The target is SlyD from Syntrophobacteraceae, an FKBP-type peptidyl-prolyl cis-trans isomerase. Its binding site combines a hydrophobic pocket, lined by strands, helices and loops, with a neighbouring strand edge.

Target sequence: MKQVKECMKVTIDFTVKTTTKHGEVQQSPPATSTFVYGVDVQYPSVEAALMNKKVGDRVQVYVPPEEIFGPHDPELVRELPRSDYKEERLRVGKVYREMRNRSLVEFLVLELGEDVIVADFNHPNAGASAEFDIVIRDIREASKEEMRPSCERGGTVSSSATAPDGLCESNV

The binder is a 116-residue nanobody that starts as: QLQLVESGGGLVQAGGSMRLSCAASGSISGYWWGWHRQAPGKQRELVAAIYILSPFYDDSVKGRFTISRDNTKNTVYLQMNSLKVEDTAVYYCARLNYYSDDPDYWGQGTQVTVSS

Predicted structure:
Amino acid sequence: MKQVKECMKVTIDFTVKTTTKHGEVQQSPPATSTFVYGVDVQYPSVEAALMNKKVGDRVQVYVPPEEIFGPHDPELVRELPRSDYKEERLRVGKVYREMRNRSLVEFLVLELGEDVIVADFNHPNAGASAEFDIVIRDIREASKEEMRPSCERGGTVSSSATAPDGLCESNV
Amino acid sequence: QLQLVESGGGLVQAGGSMRLSCAASGSISGYWWGWHRQAPGKQRELVAAIYILSPFYDDSVKGRFTISRDNTKNTVYLQMNSLKVEDTAVYYCARLNYYSDDPDYWGQGTQVTVSS
């Protein structure tokens, strides 16, 4: 029986439960994904959890914020003067947006005080984690066409996180 | 130069389902992908985005729409269930920047019309 390993085309069914920095949980609908293991970009925690699994296996895996949008940075939560912003756009739990001096002013409103705004300048999903519930539906060898690596070498470059194309020995 | 081609749009009754596809001319691995829509007289808005396996949805479509991807076919999908008349729009596939919703590439759009 085929196993999940380098250069295998893997199809999974999964659900994801996303937990925000504030502890709010959102359950996504069931979805399907097909990828080439070890070639396509994948969360490190999911990649480790899927290694050597077989069709029909169910895998539950936690993905920490560092693998998604990064941790929530409390230094990007700032107090702003309320009078400097358009009152009709200030709503707790909503993103404030304004073009000011040809720059976008954008933040999540965490709190509205009498004279101050507690504003969060993080990515809206920073600090979010995910819990995946995965069922492996299909495993087959990837074709040469499907083995097109997206390799951007150069340490921590922003284009590609990893490039494991040297690990797939199907004459690539 | 990446090319994006949307398909699957058309006319559907309210309560129905429709699946949109976005075929890319190159690899979709390692990027953010989004579906936007533009209703008549409205600005274009992001309705769903996906990074690797993690989908993100606008509140107006949560629980009804599902974004997914097949990297081996270089295709991003939008499954739309329980469609409402308010979902009528031109839907655009886009490649998004990692920390920005400013797309690098847009498709030409596909019309979705939901009739009552």

All structures and outcomes here come from computation, and none is measured experimentally. Numbering is sequential along each chain, not an antibody scheme.

At the start, the binder's CDR2 loop lies against target I12, F14, V16, Y43, F69 and F132, while its framework meets the strand around target T34. Each mutant is made from, and compared with, the best design so far, called the reference.

What do W to T at position 33 and S to M at position 54 do to the interaction?

Prediction: They tighten it greatly, and this mutant becomes the reference. In CDR2, S54 hydrogen-bonds to target Y43. Methionine holds Y43 through its backbone and extends a flexible, nonpolar side chain to target V16, I68 and F69, while binder F56 loses touch with target N125. Position 33 in CDR1 has no lasting contact either way. Added hydrophobic burial is a plausible cause, though the two replacements are not separated here.

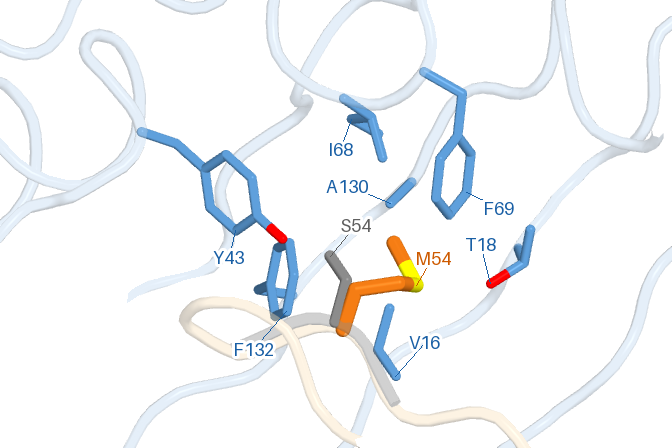
S to M at position 54, with the old side chain gray, the new one orange, and target residues including V16, Y43, I68 and F69 blue. These views use one predicted model apiece and draw its polar contacts as dashes; the text goes by what most predictions agree on, which may be fewer bonds.

Were the binder to carry M to I at position 54, how would it fare?

Prediction: Likely worse than the reference, so methionine stays. Isoleucine keeps the backbone bond to target Y43 and contact with I68, but trades target V16 and F69 for packing against Y43, A130 and F132. The binder shifts, and its R69 loses a backbone bond to target T34. A shorter, branched side chain may seat this loop differently, at the expense of contacts farther away.

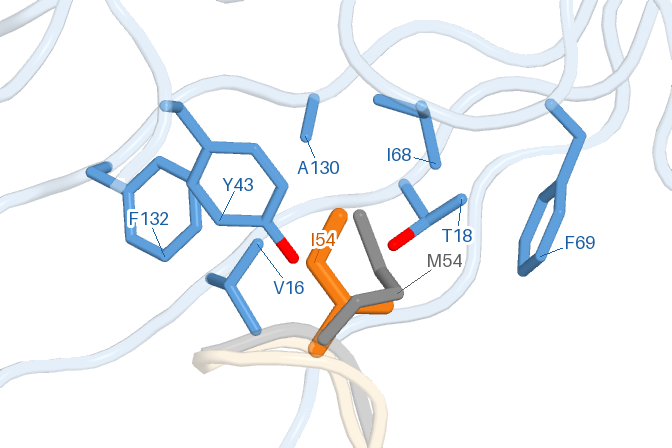
M to I at position 54, among target V16, Y43, I68, F69, A130 and F132.

Do Y to F at position 51, I to E at position 52 and L to V at position 96 compromise binding?

Prediction: Yes, severely, and the reference stands. Before the change, Y51 bonds to target Y43 through its backbone, I52 rests on target V41, Q42 and Y43, and L96 in CDR3 has no persistent contact. The mutant cannot be placed reliably, so its contacts are unknown. Burying a charged glutamate where isoleucine sits could be costly, but the other replacements may contribute.

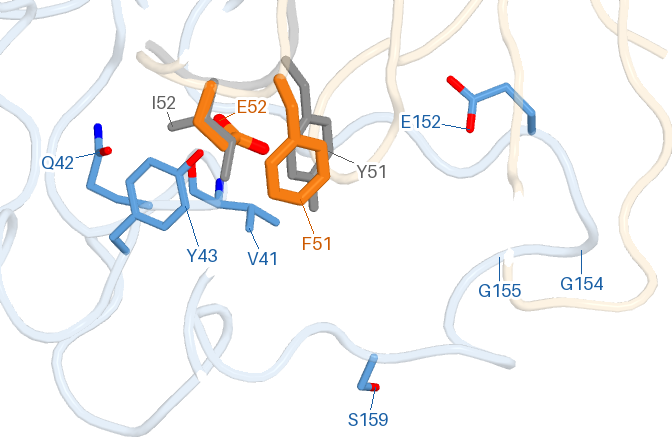
I to E at position 52 and Y to F at position 51, with target V41, Q42 and Y43.

What happens to the interaction with W to N at position 32 and L to S at position 53?

Prediction: It loosens greatly, and neither replacement is kept. In the reference, W32 leans on target F69, and L53 nestles among target I12, F14, Q42, Y43, V46 and F132. No dependable arrangement emerges for the mutant. A small, polar serine probably leaves that greasy pocket unfilled, although the loss of tryptophan may also matter.

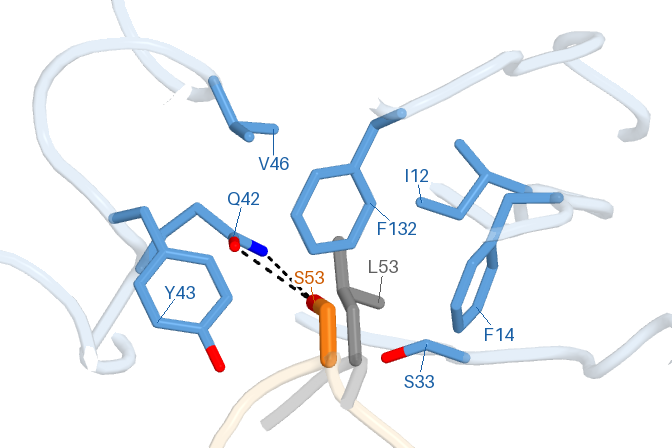
L to S at position 53, amid target I12, F14, Q42, Y43, V46 and F132.

How would the binder fare with Y to F at position 57?

Prediction: Likely better, making this the new reference. Either ring on this CDR2 residue lies against target P29, a contact that needs no hydroxyl. In the framework, S68 gains contact with target T32, and R69 forms a backbone hydrogen bond to it. Removing the hydroxyl may let the binder settle closer to the strand edge.

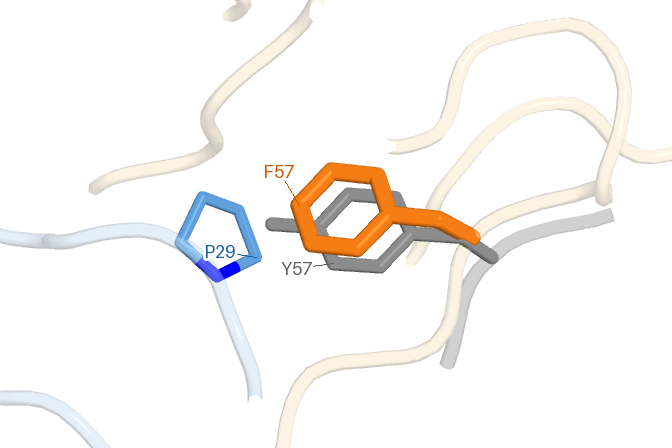
Y to F at position 57, beside target P29.

Does I to P at position 52 compromise binding?

Prediction: No, it matches the reference, which keeps isoleucine. Proline covers the same target residues, V41, Q42 and Y43, suggesting that another compact nonpolar side chain can serve. Binder S29, Y51 and T72 pick up contacts with target D40, V41 and F35, respectively, without a clear benefit.

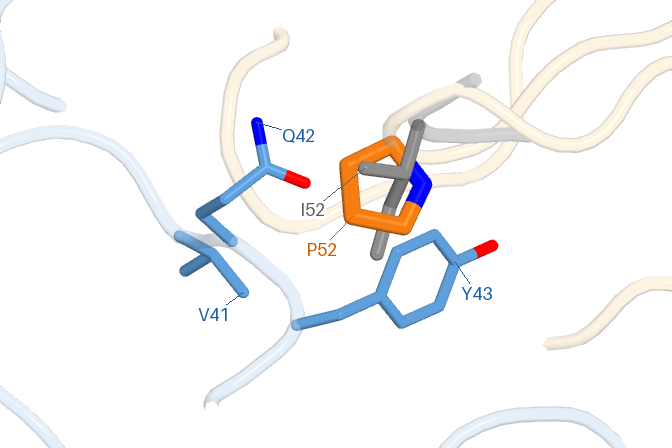
I to P at position 52, against target V41, Q42 and Y43.

What do G to A at position 26, P to G at position 55 and Y to H at position 99 do to the interaction?

Prediction: They loosen it sharply, and all are dropped. Positions 26 and 99 have no stable contact before or after. P55 touches target V16 and S28, whereas glycine holds neither. The binder moves, and its L53, F57 and S68 part from target V46, P29 and T32, respectively. Glycine may remove both packing and stiffness from CDR2, though its effect is not isolated.

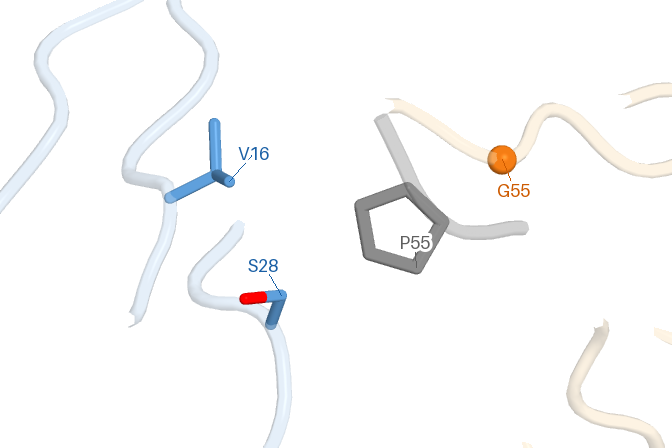
P to G at position 55, with target V16 and S28.

Were the binder to carry S to D at position 29, how would it compare?

Prediction: Likely on par with the reference, so serine remains. Both residues at this CDR1 position hydrogen-bond to the backbone of target V41. Aspartate adds packing against target D40 and V41 but brings its negative charge near that of D40, and these effects may cancel.

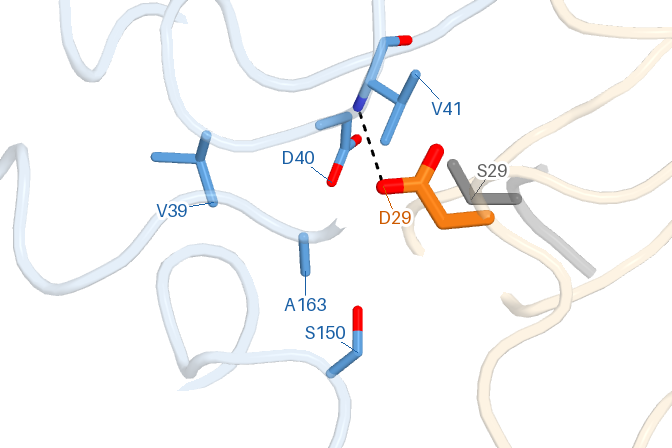
S to D at position 29, near target D40 and V41.

Does M to S at position 54 compromise binding?

Prediction: Yes, it does, and methionine is retained. Serine restores the original hydrogen bond to target Y43 but gives up packing against target I68. This reversal isolates position 54 and supports the idea that nonpolar contact is worth more here than a small polar group.

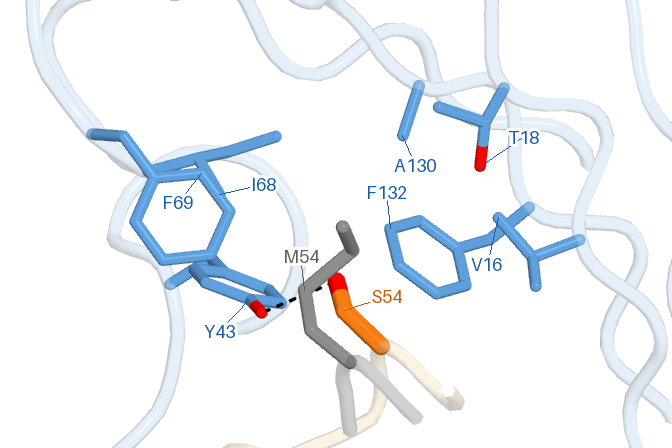
M to S at position 54, with target V16, Y43, I68 and F69.

How do S to N at position 27, I to W at position 52 and M to I at position 54 affect the interaction?

Prediction: They loosen it greatly, leaving the reference unchanged. S27 bonds to the backbone of target S150, while asparagine only grazes target E152, R153 and G154. W52 loses target Q42, and I54 touches target Y43 as well as I68. As the binder shifts, L53 loses target I12, Q42 and V46. The bulky tryptophan may lever its neighbour partly out of the pocket, but isoleucine at 54 is also suspect.

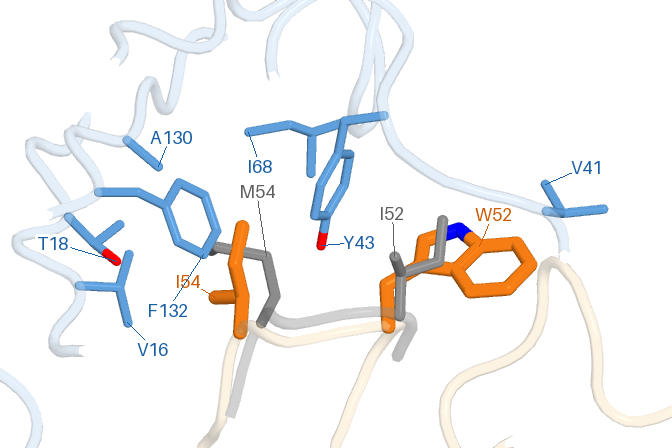
M to I at position 54 and I to W at position 52, with target V41, Y43 and I68.

How would the binder fare with S to K at position 27, S to N at position 29 and P to V at position 55?

Prediction: Likely better, and all three enter the reference. K27 gives up the bond to target S150 and merely brushes target R148, while N29 preserves the bond to target V41. V55 meets target F14 in place of V16 and S28, and binder Y51 gains target F69. Valine may suit the pocket's aromatic wall, but the credit belongs to the combination.

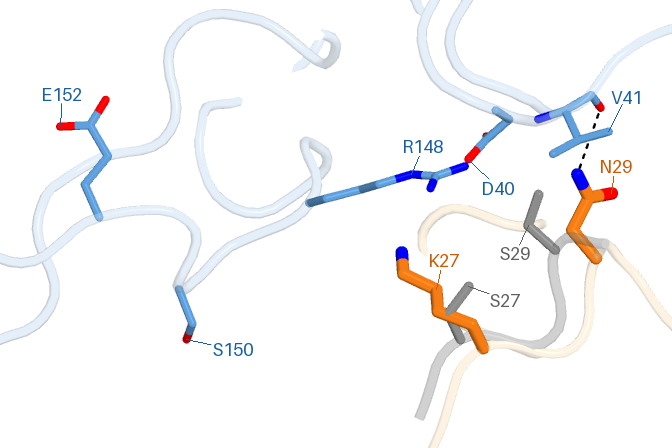
S to K at position 27 and S to N at position 29, with target D40, V41, R148 and S150.

Do N to S at position 29, W to L at position 32 and M to I at position 54 compromise binding?

Prediction: No, the mutant matches the reference but does not replace it. S29 only skims target D40 and V41, L32 lacks tryptophan's contact with target F69, and I54 keeps target I68 while losing T18 and F69. These thinner contacts do not explain the even result. The cost of isoleucine at 54 seems to depend on the surrounding sequence.

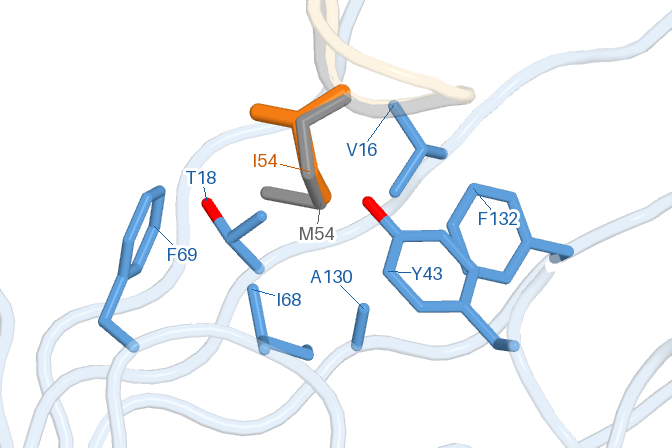
M to I at position 54, near target T18, I68 and F69.

What does D to G at position 101 do to the interaction?

Prediction: Nothing notable; the interaction holds and the reference stays. In CDR3, D101 makes only glancing contact with target R97, and glycine has no lasting contact. Despite their opposite charges, the aspartate and arginine appear to contribute little as a pair.

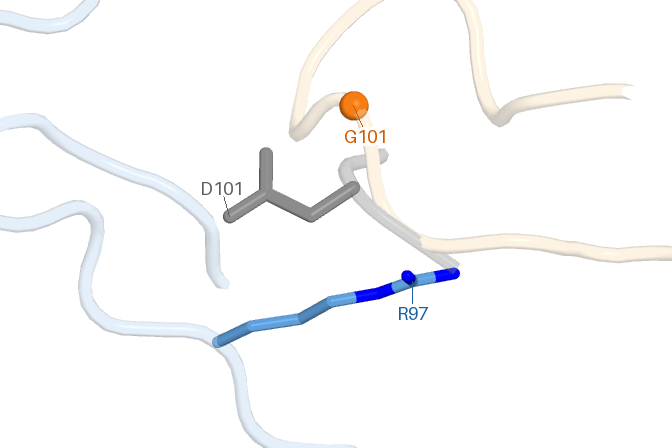
D to G at position 101, with target R97.

Were the binder to carry Y to Q at position 98, how would it fare?

Prediction: Likely level with the reference, which keeps tyrosine. Y98 in CDR3 rests against target H123 and bonds to it through the backbone. Glutamine sustains neither contact, suggesting that this attachment outside the pocket is dispensable.

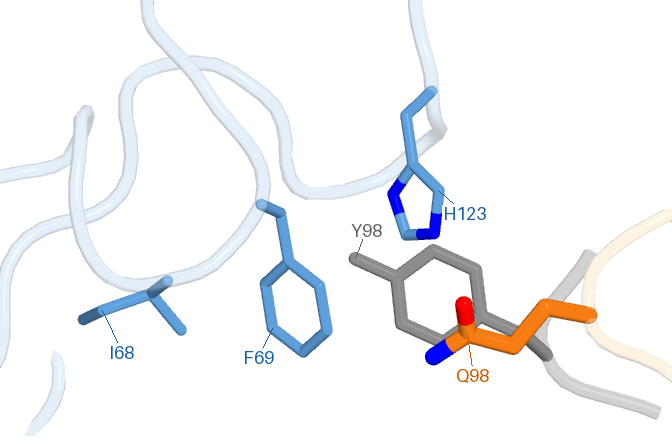
Y to Q at position 98, with target I68, F69 and H123.

Does Y to M at position 98 compromise binding?

Prediction: No, it matches the reference and is not adopted. Methionine also loses the packing and hydrogen bond with target H123. Since polar and nonpolar replacements fare alike, this position probably carries little of the interface.

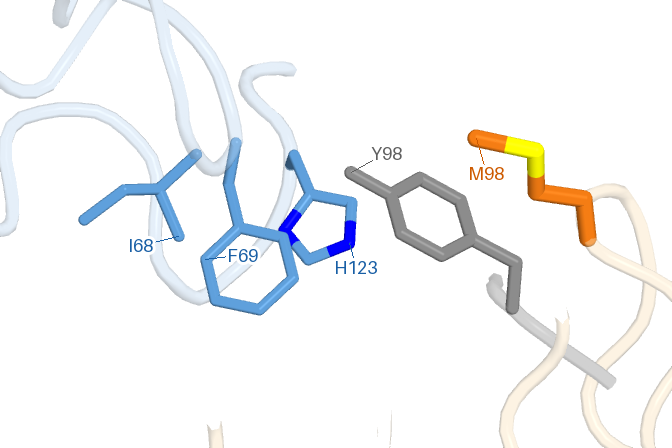
Y to M at position 98, with target I68, F69 and H123.

What do W to H at position 32, Y to L at position 51 and V to G at position 55 do to the interaction?

Prediction: They loosen it greatly, and none is carried forward. H32 still touches target F69, and L51 keeps the backbone bond to target Y43 while contacting Y43, I68 and F69. G55 loses target F14, the binder shifts, and its R69 loses the backbone bond to target T32. Glycine at 55 again accompanies a large setback, which implicates it without proving it responsible.

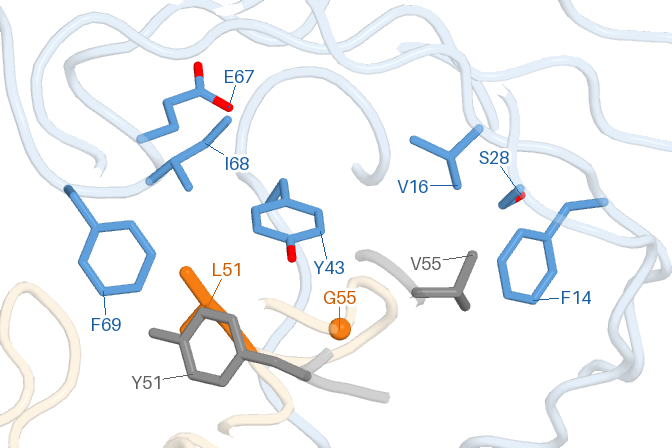
Y to L at position 51 and V to G at position 55, with target F14, Y43, I68 and F69.

How would the binder fare with N to G at position 29, Y to F at position 51 and D to T at position 101?

Prediction: Likely worse, so the reference stands. G29 loses the bond to target V41 and only brushes target E152 and G155 as the binder repositions. F51 preserves tyrosine's contacts with target Y43 and F69, while T101 drops the faint contact with target R97. Glycine may make CDR1 too flexible, but no replacement can be singled out.

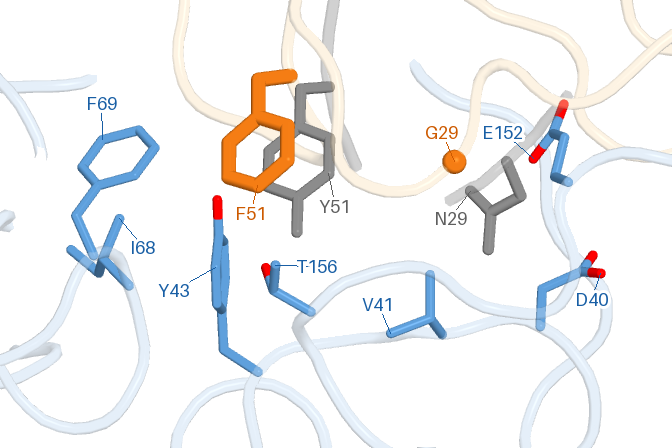
Y to F at position 51 and N to G at position 29, with target V41, Y43, F69 and E152.

The best design overall carries K27, N29, T33, M54, V55 and F57, and is predicted to bind far better than the start, with a confidently modelled interface.

Final sequence: QLQLVESGGGLVQAGGSMRLSCAASGKINGYWTGWHRQAPGKQRELVAAIYILMVFFDDSVKGRFTISRDNTKNTVYLQMNSLKVEDTAVYYCARLNYYSDDPDYWGQGTQVTVSS

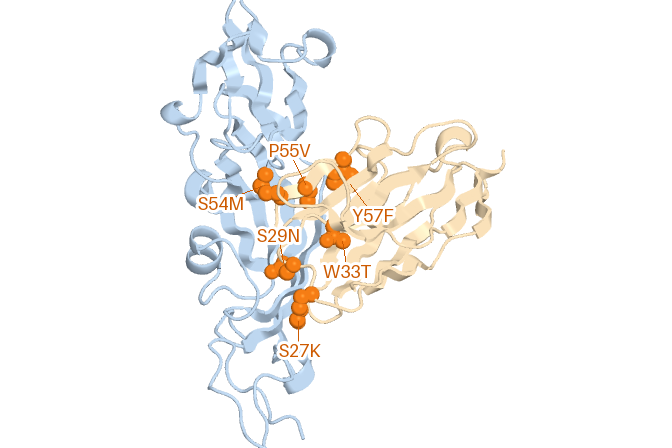
The final complex, with the target pale blue, the binder pale orange and side chains that differ from the start as orange spheres.

The predictions favor a binder that fills the target's pocket with a nonpolar CDR2. That means a compact isoleucine or proline at 52, leucine at 53 among target I12, F14 and F132, methionine at 54 reaching target I68, valine at 55 against target F14, and phenylalanine at 57 on target P29. Around this core, the backbone of binder Y51 bonds to target Y43, framework R69 and N71 pair with the target strand at T32 and T34, and a small polar residue at 29 can bond to target V41. Binder positions 98 and 101 tolerate the single replacements tried.

The predictions disfavor serine at 54, and isoleucine there in some settings. They also argue against glutamate or tryptophan at 52, serine at 53, and glycine at 29 or 55, although these warnings rest on mutants with several replacements at once.